Student: The target is the enamine deaminase RidA from Alphaproteobacteria, and the binder is a nanobody of 121 residues.

The target sequence is: MLKLSNPNTLPAPPSNYSHIVEISEGSRMAFISGQVGVRTDGSCSSDFSEQVEQTLHNLLEALTAVDMKITDLVRLNAYITTEGDVTKFRDIRDRWALGHAAASTLVVVAALAGPAWQVEIEAVAAK

The starting nanobody is: QVQLVESGGGMVQPGGSLRLSCAASGFTLSYSWNSWVRRAPGKGPEWVSTISMSGSYTSYAESVEGRFTISRDNAKNTLYLQMNSLKPEDTALYYCAKGLPSTSLSGYTYWGQGTQVTVSS

The two are predicted to dock like this:
Amino acid sequence: MLKLSNPNTLPAPPSNYSHIVEISEGSRMAFISGQVGVRTDGSCSSDFSEQVEQTLHNLLEALTAVDMKITDLVRLNAYITTEGDVTKFRDIRDRWALGHAAASTLVVVAALAGPAWQVEIEAVAAK
Amino acid sequence: QVQLVESGGGMVQPGGSLRLSCAASGFTLSYSWNSWVRRAPGKGPEWVSTISMSGSYTSYAESVEGRFTISRDNAKNTLYLQMNSLKPEDTALYYCAKGLPSTSLSGYTYWGQGTQVTVSS
Repeated sequence: MLKLSNPNTLPAPPSNYSHIVEISEGSRMAFISGQVGVRTDGSCSSDFSEQVEQTLHNLLEALTAVDMKITDLVRLNAYITTEGDVTKFRDIRDRWALGHAAASTLVVVAALAGPAWQVEIEAVAAK
Repeated sequence: QVQLVESGGGMVQPGGSLRLSCAASGFTLSYSWNSWVRRAPGKGPEWVSTISMSGSYTSYAESVEGRFTISRDNAKNTLYLQMNSLKPEDTALYYCAKGLPSTSLSGYTYWGQGTQVTVSS
């Protein structure tokens, strides 16, 4: 079981994540490669919100493949290409996570490896 | 043009069952997360259930967990809600919606006109 905490010696997180996530001794870990908003048929929406929703779905499919769920997420590292999309990204992530506040990094980058990609999310999970 | 059409509502006695359907047109249902939302008389919208694009993940509001089952048939572009052990407090207008859980209808990309479910003794 994961232990999520925000020590009172740190400022409160500015969005829905935890400063610290601890895993139990003997947990198995999964390192999930960066997911992008590409569907199984290879298509990718031009809309940022649709790419985020697809990326989070792909992340969930990866978790399911190793018998893990959203509540097993230790941390997310998210990379987006447009600063104006930060608030939109956080809203979609929070609605997807239904209260699970994994450790989080969100950065705006100049580009992702595919020219159409507007978001990429890598993750660590443990149970 | 995007359209969501709910059906299957009606009147039922407490303890009964109903199955709601939602036919989607103008978009591919399997490319989206989909939700059921309800609005009871005199109340605001209440999220009921959400299903992932493939159907591999489902989630439910505490008030309906164990009694309701969301599912999808991607070949028919249709979303379902099986409602068992119905209670009077389940009486509401039930909406099919495109999107992740939200506290308001405006948080969803599209929603239908709803189908009425009435549970009365």

What is the site like?

Tutor: It is mostly helical. One stretch of the target contributes E53, Q54, L56, H57, L60, E61 and T64, another contributes I92, R95 and W96, and loops add R39 and L98. All structures and binding outcomes here are computed, not measured. Numbering runs sequentially along each chain and follows no antibody scheme.

Student: Suppose W33F is introduced into the binder's CDR1. What happens to its binding?

Tutor: The binder's W33 lies against target H57, L60 and W96 and donates a hydrogen bond to the backbone of E53. With the replacement, predicted binding improves, and this design becomes the template, the best so far, on which new replacements are made.

F33 cannot form that hydrogen bond, but it touches the same target residues. Elsewhere, the binder's framework W47 now meets target L98, and its M53 gains a backbone hydrogen bond with target H57. A smaller, wholly nonpolar ring may let the surfaces settle together more comfortably.

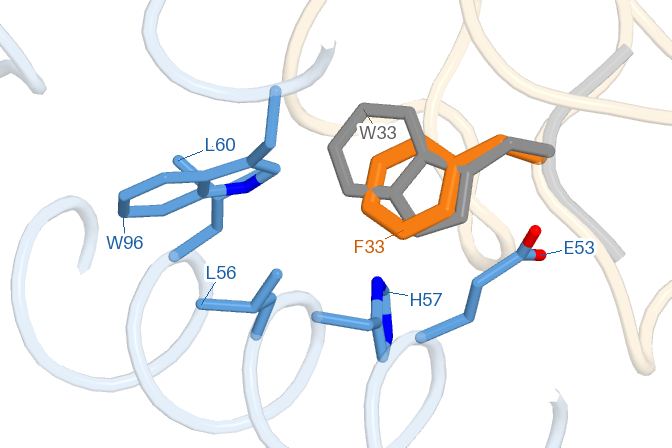
W33F beside target E53, L56, H57, L60 and W96, with the old side chain gray, the new one orange and the target's residues blue. Dashes in these pictures mark polar contacts in a single prediction; only those that persist from model to model count as bonds in the text.

Student: Does S54D+L100F+T103Y sacrifice binding strength?

Tutor: In the template, S54 of CDR2 hydrogen-bonds to target E61. In CDR3, L100 rests against target E53, R95 and W96, while T103 has no lasting contact. Yes, a great deal of predicted strength is lost, and the template stays.

The binder cannot be placed reliably, so there are no new contacts to describe. An aspartate might repel E61, or either new ring might crowd its surroundings, but this design alone cannot separate those effects.

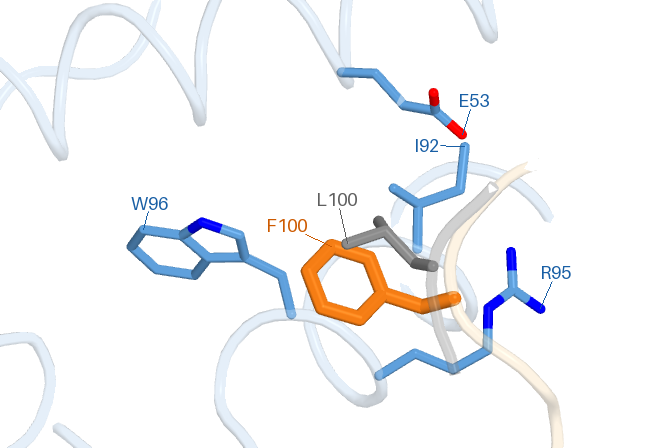
L100F with target E53, I92, R95 and W96.

Student: How does Y31E compare with the template?

Tutor: Y31, in CDR1, leans on the target's loop residue R39. The design probably matches the template and is not carried forward.

A glutamate could in principle pair with that arginine, but E31 makes no steady contact here. Losing the tyrosine's packing at so little cost suggests that it contributes little.

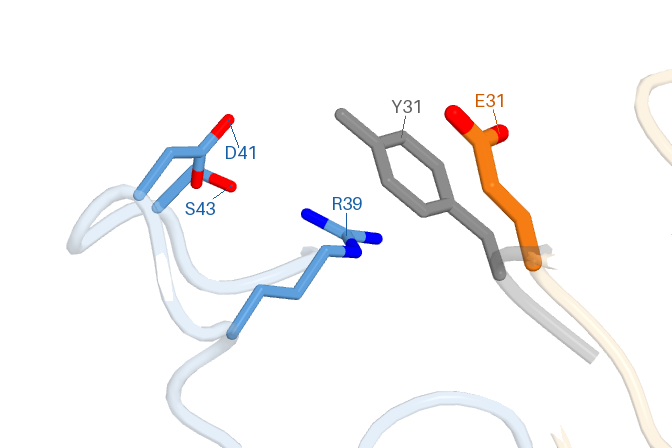
Y31E near target R39, D41 and S43.

Student: Suppose S56R goes into CDR2. What happens then?

Tutor: The binder's S56 hydrogen-bonds to target E61. Binding probably changes very little, so the template keeps its serine.

R56 forms a salt bridge with the same glutamate. On an exposed surface, the cost of shedding water and restraining a long side chain may cancel the benefit of pairing charges.

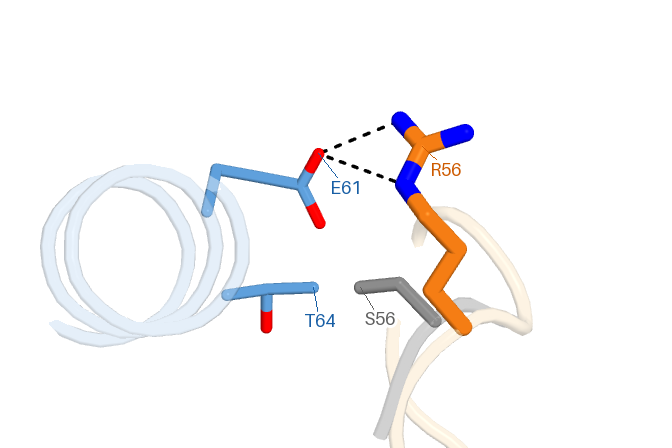
S56R with target E61 and T64.

Student: Does F33Y sacrifice binding strength?

Tutor: The binder's F33 sits among target E53, H57, L60 and W96. Yes, predicted strength falls sharply, and F33 stays.

No dependable bound arrangement emerges. Tyrosine adds only a hydroxyl, so a plausible reading is that the tip of the ring has no room or no partner for a polar group. The original tryptophan is larger, but it has a different shape and its polar group finds the target's backbone.

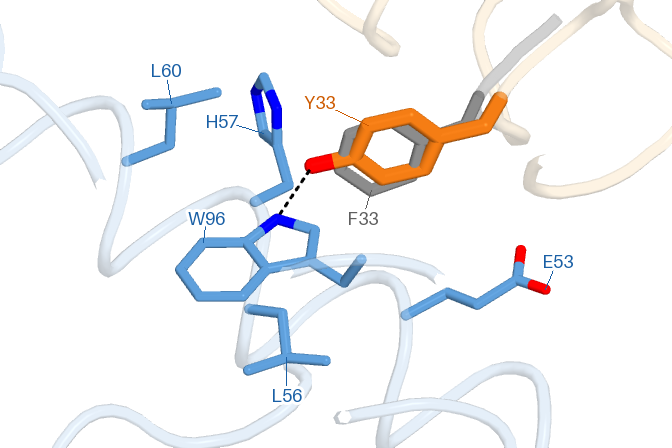
F33Y among target E53, L56, H57, L60 and W96.

Student: Evaluate L100F on its own against the template.

Tutor: L100 is the CDR3 leucine touching target E53, R95 and W96. The design is predicted to underperform the template by a wide margin and is set aside.

F100 keeps those partners and also reaches target I92, while the binder's F33 gains a backbone hydrogen bond with target E53. These contacts do not explain the loss, though a rigid ring may fit less well than a branched leucine. This replacement could be enough to account for the result of S54D+L100F+T103Y, which leaves the effects of the other two unknown.

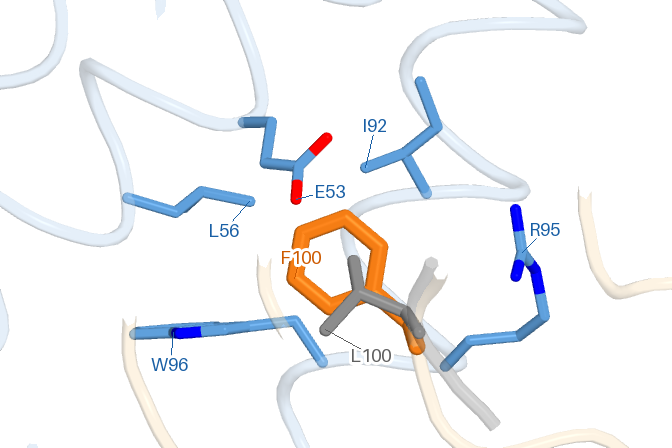
L100F with target E53, L56, I92, R95 and W96.

Student: Suppose the binder carries F33G. What becomes of its binding?

Tutor: This removes the ring that contacts target E53, H57, L60 and W96. Binding is expected to weaken greatly, and the template is unchanged.

The prediction settles on no clear placement. Glycine probably leaves the nonpolar patch around L60 and W96 uncovered, and it may also loosen CDR1.

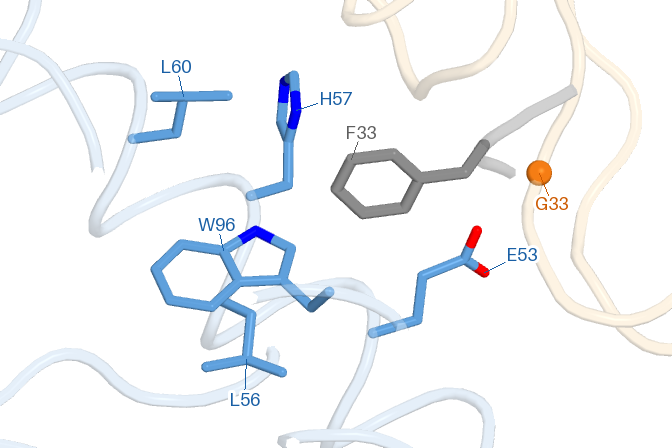
F33G facing target E53, L56, H57, L60 and W96.

Student: Does M53P cost any binding strength?

Tutor: The binder's M53, in CDR2, lies along target E53, Q54 and H57 and has a backbone hydrogen bond with H57. Yes, predicted strength drops, so methionine is retained.

P53 touches only H57, and the hydrogen bond is gone. Proline has a short reach, lacks a backbone NH and constrains the loop, any of which could contribute.

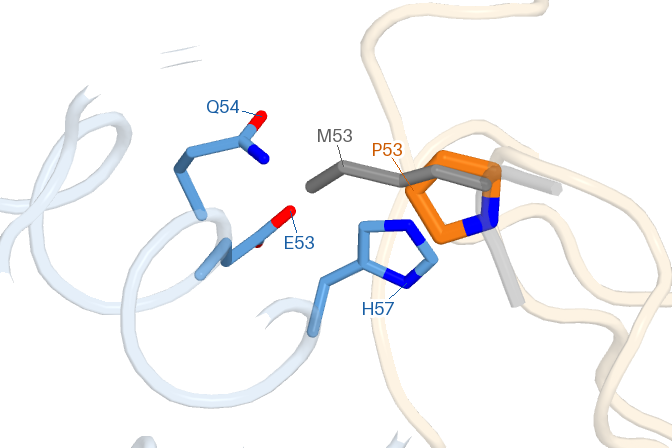
M53P beside target E53, Q54 and H57.

Student: How does Y31E+F33Y+L100F measure up to the template?

Tutor: The binder's Y31 touches target R39, its F33 covers target E53, H57, L60 and W96, and its L100 meets target E53, R95 and W96. The design probably falls far short of the template and is dropped.

It has no trustworthy bound structure. The result agrees with the large losses from F33Y and L100F separately, and nothing suggests that the replacements compensate for one another.

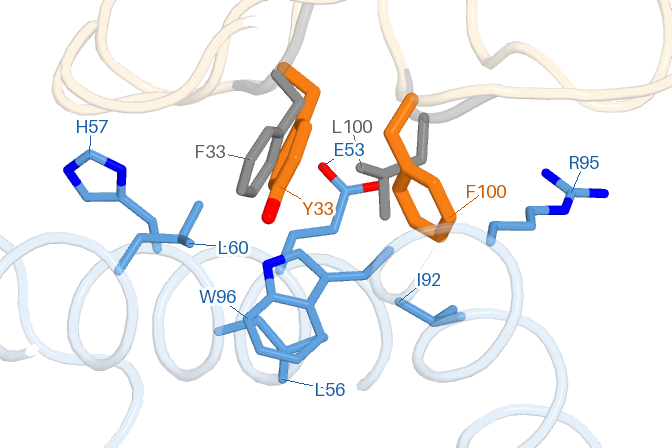
L100F and F33Y laid onto the template's pose, with target E53, L56, H57, L60, I92, R95 and W96.

Student: Suppose F33R is introduced. How does binding respond?

Tutor: The neighbors of F33 on the target include acidic E53 as well as H57, L60 and W96. Binding probably becomes much weaker, so phenylalanine remains.

The binder's position is too uncertain to assign contacts. Burying a charge against leucine and tryptophan likely costs more than any attraction to E53 repays. Taken with tryptophan, tyrosine and glycine, this points to a preference for a compact, nonpolar ring.

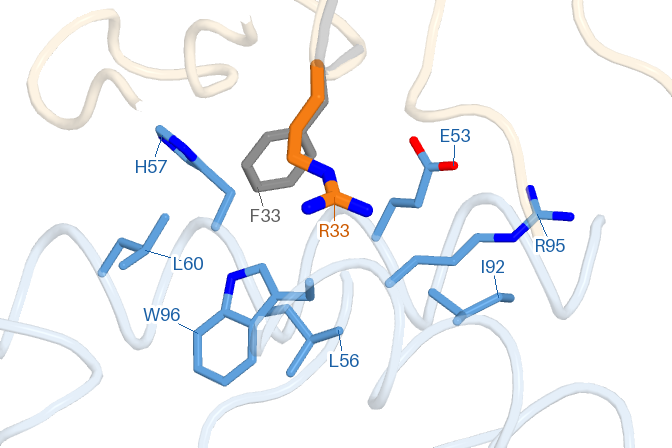
F33R laid onto the template's pose, with target E53, L56, H57, L60, I92, R95 and W96.

Student: Does Y31E+S56R+Y57S sacrifice binding strength?

Tutor: The binder's Y31 rests on target R39, and its S56 hydrogen-bonds to target E61. Y57, also in CDR2, lies against target L60 and I70. No, predicted strength improves, and all three replacements enter the template.

E31 has no stable partner, R56 makes a salt bridge with target E61, and S57 still touches target L60 but loses I70. Since Y31E and S56R each change little alone, the gain may come from Y57S or from the combination. Perhaps a smaller neighbor gives R56 room, but no design isolates Y57S.

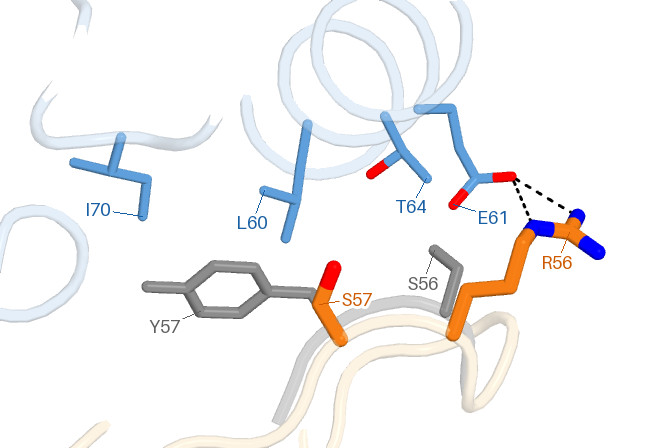
Y57S and S56R with target L60, E61, T64 and I70.

Student: Evaluate how P101L affects this new template.

Tutor: P101, in CDR3, touches target L98 and makes a backbone hydrogen bond with target R95. The design is predicted to do far worse than the template, which keeps its proline.

No convincing complex is found. Proline restricts the backbone and may hold CDR3 in the shape that presents both this hydrogen bond and the adjacent L100. Leucine is also nonpolar but cannot supply that restraint.

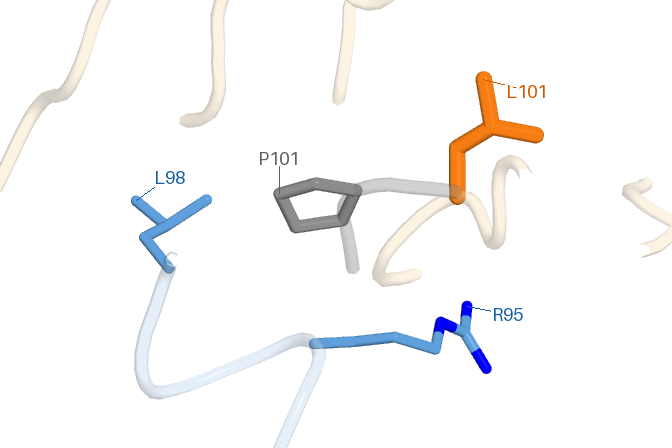
P101L laid onto the template's pose, with target R95 and L98.

Student: Suppose M53R is made in the binder. What happens to binding?

Tutor: In this template, M53 still lies along target E53, Q54 and H57. Predicted binding weakens greatly, and the replacement is not kept.

R53 forms salt bridges with target E50 and E53, hydrogen-bonds to Q54 and touches H57, but it also comes close to the positive charge of target R39. That repulsion, with the cost of stripping water from charged groups, may outweigh the new pairings. Considering proline too, the position seems to suit a flexible, uncharged side chain with some reach.

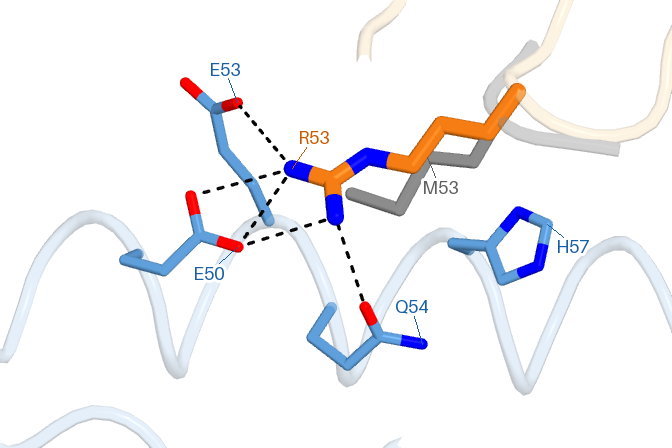
M53R with target E50, E53, Q54 and H57.

Student: Does R56G give up binding strength?

Tutor: The binder's R56 holds the salt bridge to target E61. Yes, the predicted loss is large, and arginine stays.

G56 makes no persistent contact. Serine and arginine both engage E61 and perform alike in the earlier template, so having a partner for E61 may matter more than having a charge. Glycine's extra flexibility could also unsettle CDR2.

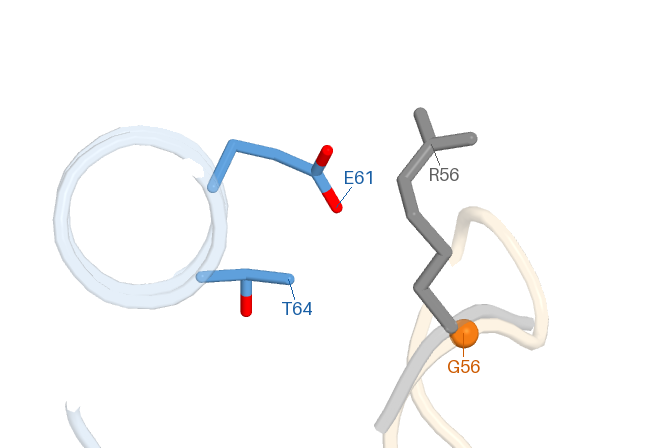
R56G beside target E61 and T64.

Student: How does N34M fare against the template?

Tutor: N34 follows F33 in the binder's CDR1 and has no steady contact with the target. The design probably outperforms the template and takes its place.

M34 makes no steady contact either, but the binder's E31 now lies against target R39 and forms a salt bridge with it. This position usually points into a nanobody's core, where methionine is common. Better internal packing may therefore position CDR1 for the target, an indirect effect that can only be inferred.

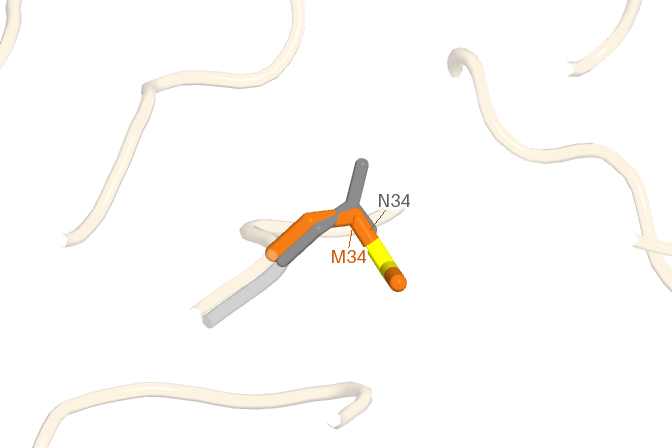
N34M in the binder, with no target residue close enough to be drawn.

Student: Which design is best overall?

Tutor: It is Y31E+W33F+N34M+S56R+Y57S, which is predicted to bind far better than the starting nanobody and has a confidently modelled interface.

Its sequence is: QVQLVESGGGMVQPGGSLRLSCAASGFTLSESFMSWVRRAPGKGPEWVSTISMSGRSTSYAESVEGRFTISRDNAKNTLYLQMNSLKPEDTALYYCAKGLPSTSLSGYTYWGQGTQVTVSS

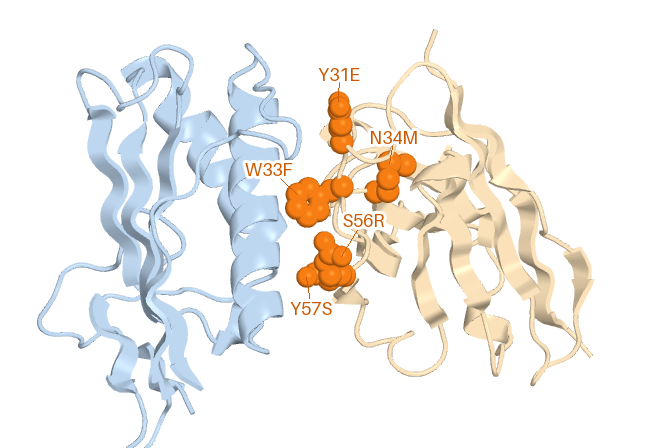
The whole final complex, with the target pale blue, the binder pale orange and the side chains that differ from the start as orange spheres.

Student: What does this target want from a binder?

Tutor: The predictions favor a closely fitted nonpolar center. That means phenylalanine at binder position 33 against target H57, L60 and W96, leucine at 100 against target R95 and W96, and methionine at 53 along target E53, Q54 and H57. They also favor proline at 101, which joins the binder's W47 on target L98 and, like its G107, makes a backbone hydrogen bond with target R95.

Around that center, they favor polar partners. Binder S54 and R56 engage target E61, a small S57 touches target L60 and hydrogen-bonds to T64, and binder E31 pairs with target R39, apparently helped from within by M34.

They disfavor tyrosine, arginine or glycine at binder position 33, phenylalanine at 100, leucine at 101, proline or arginine at 53, and glycine at 56. Extra contacts alone are a poor guide here, since both L100F and M53R add them while predicted binding falls sharply.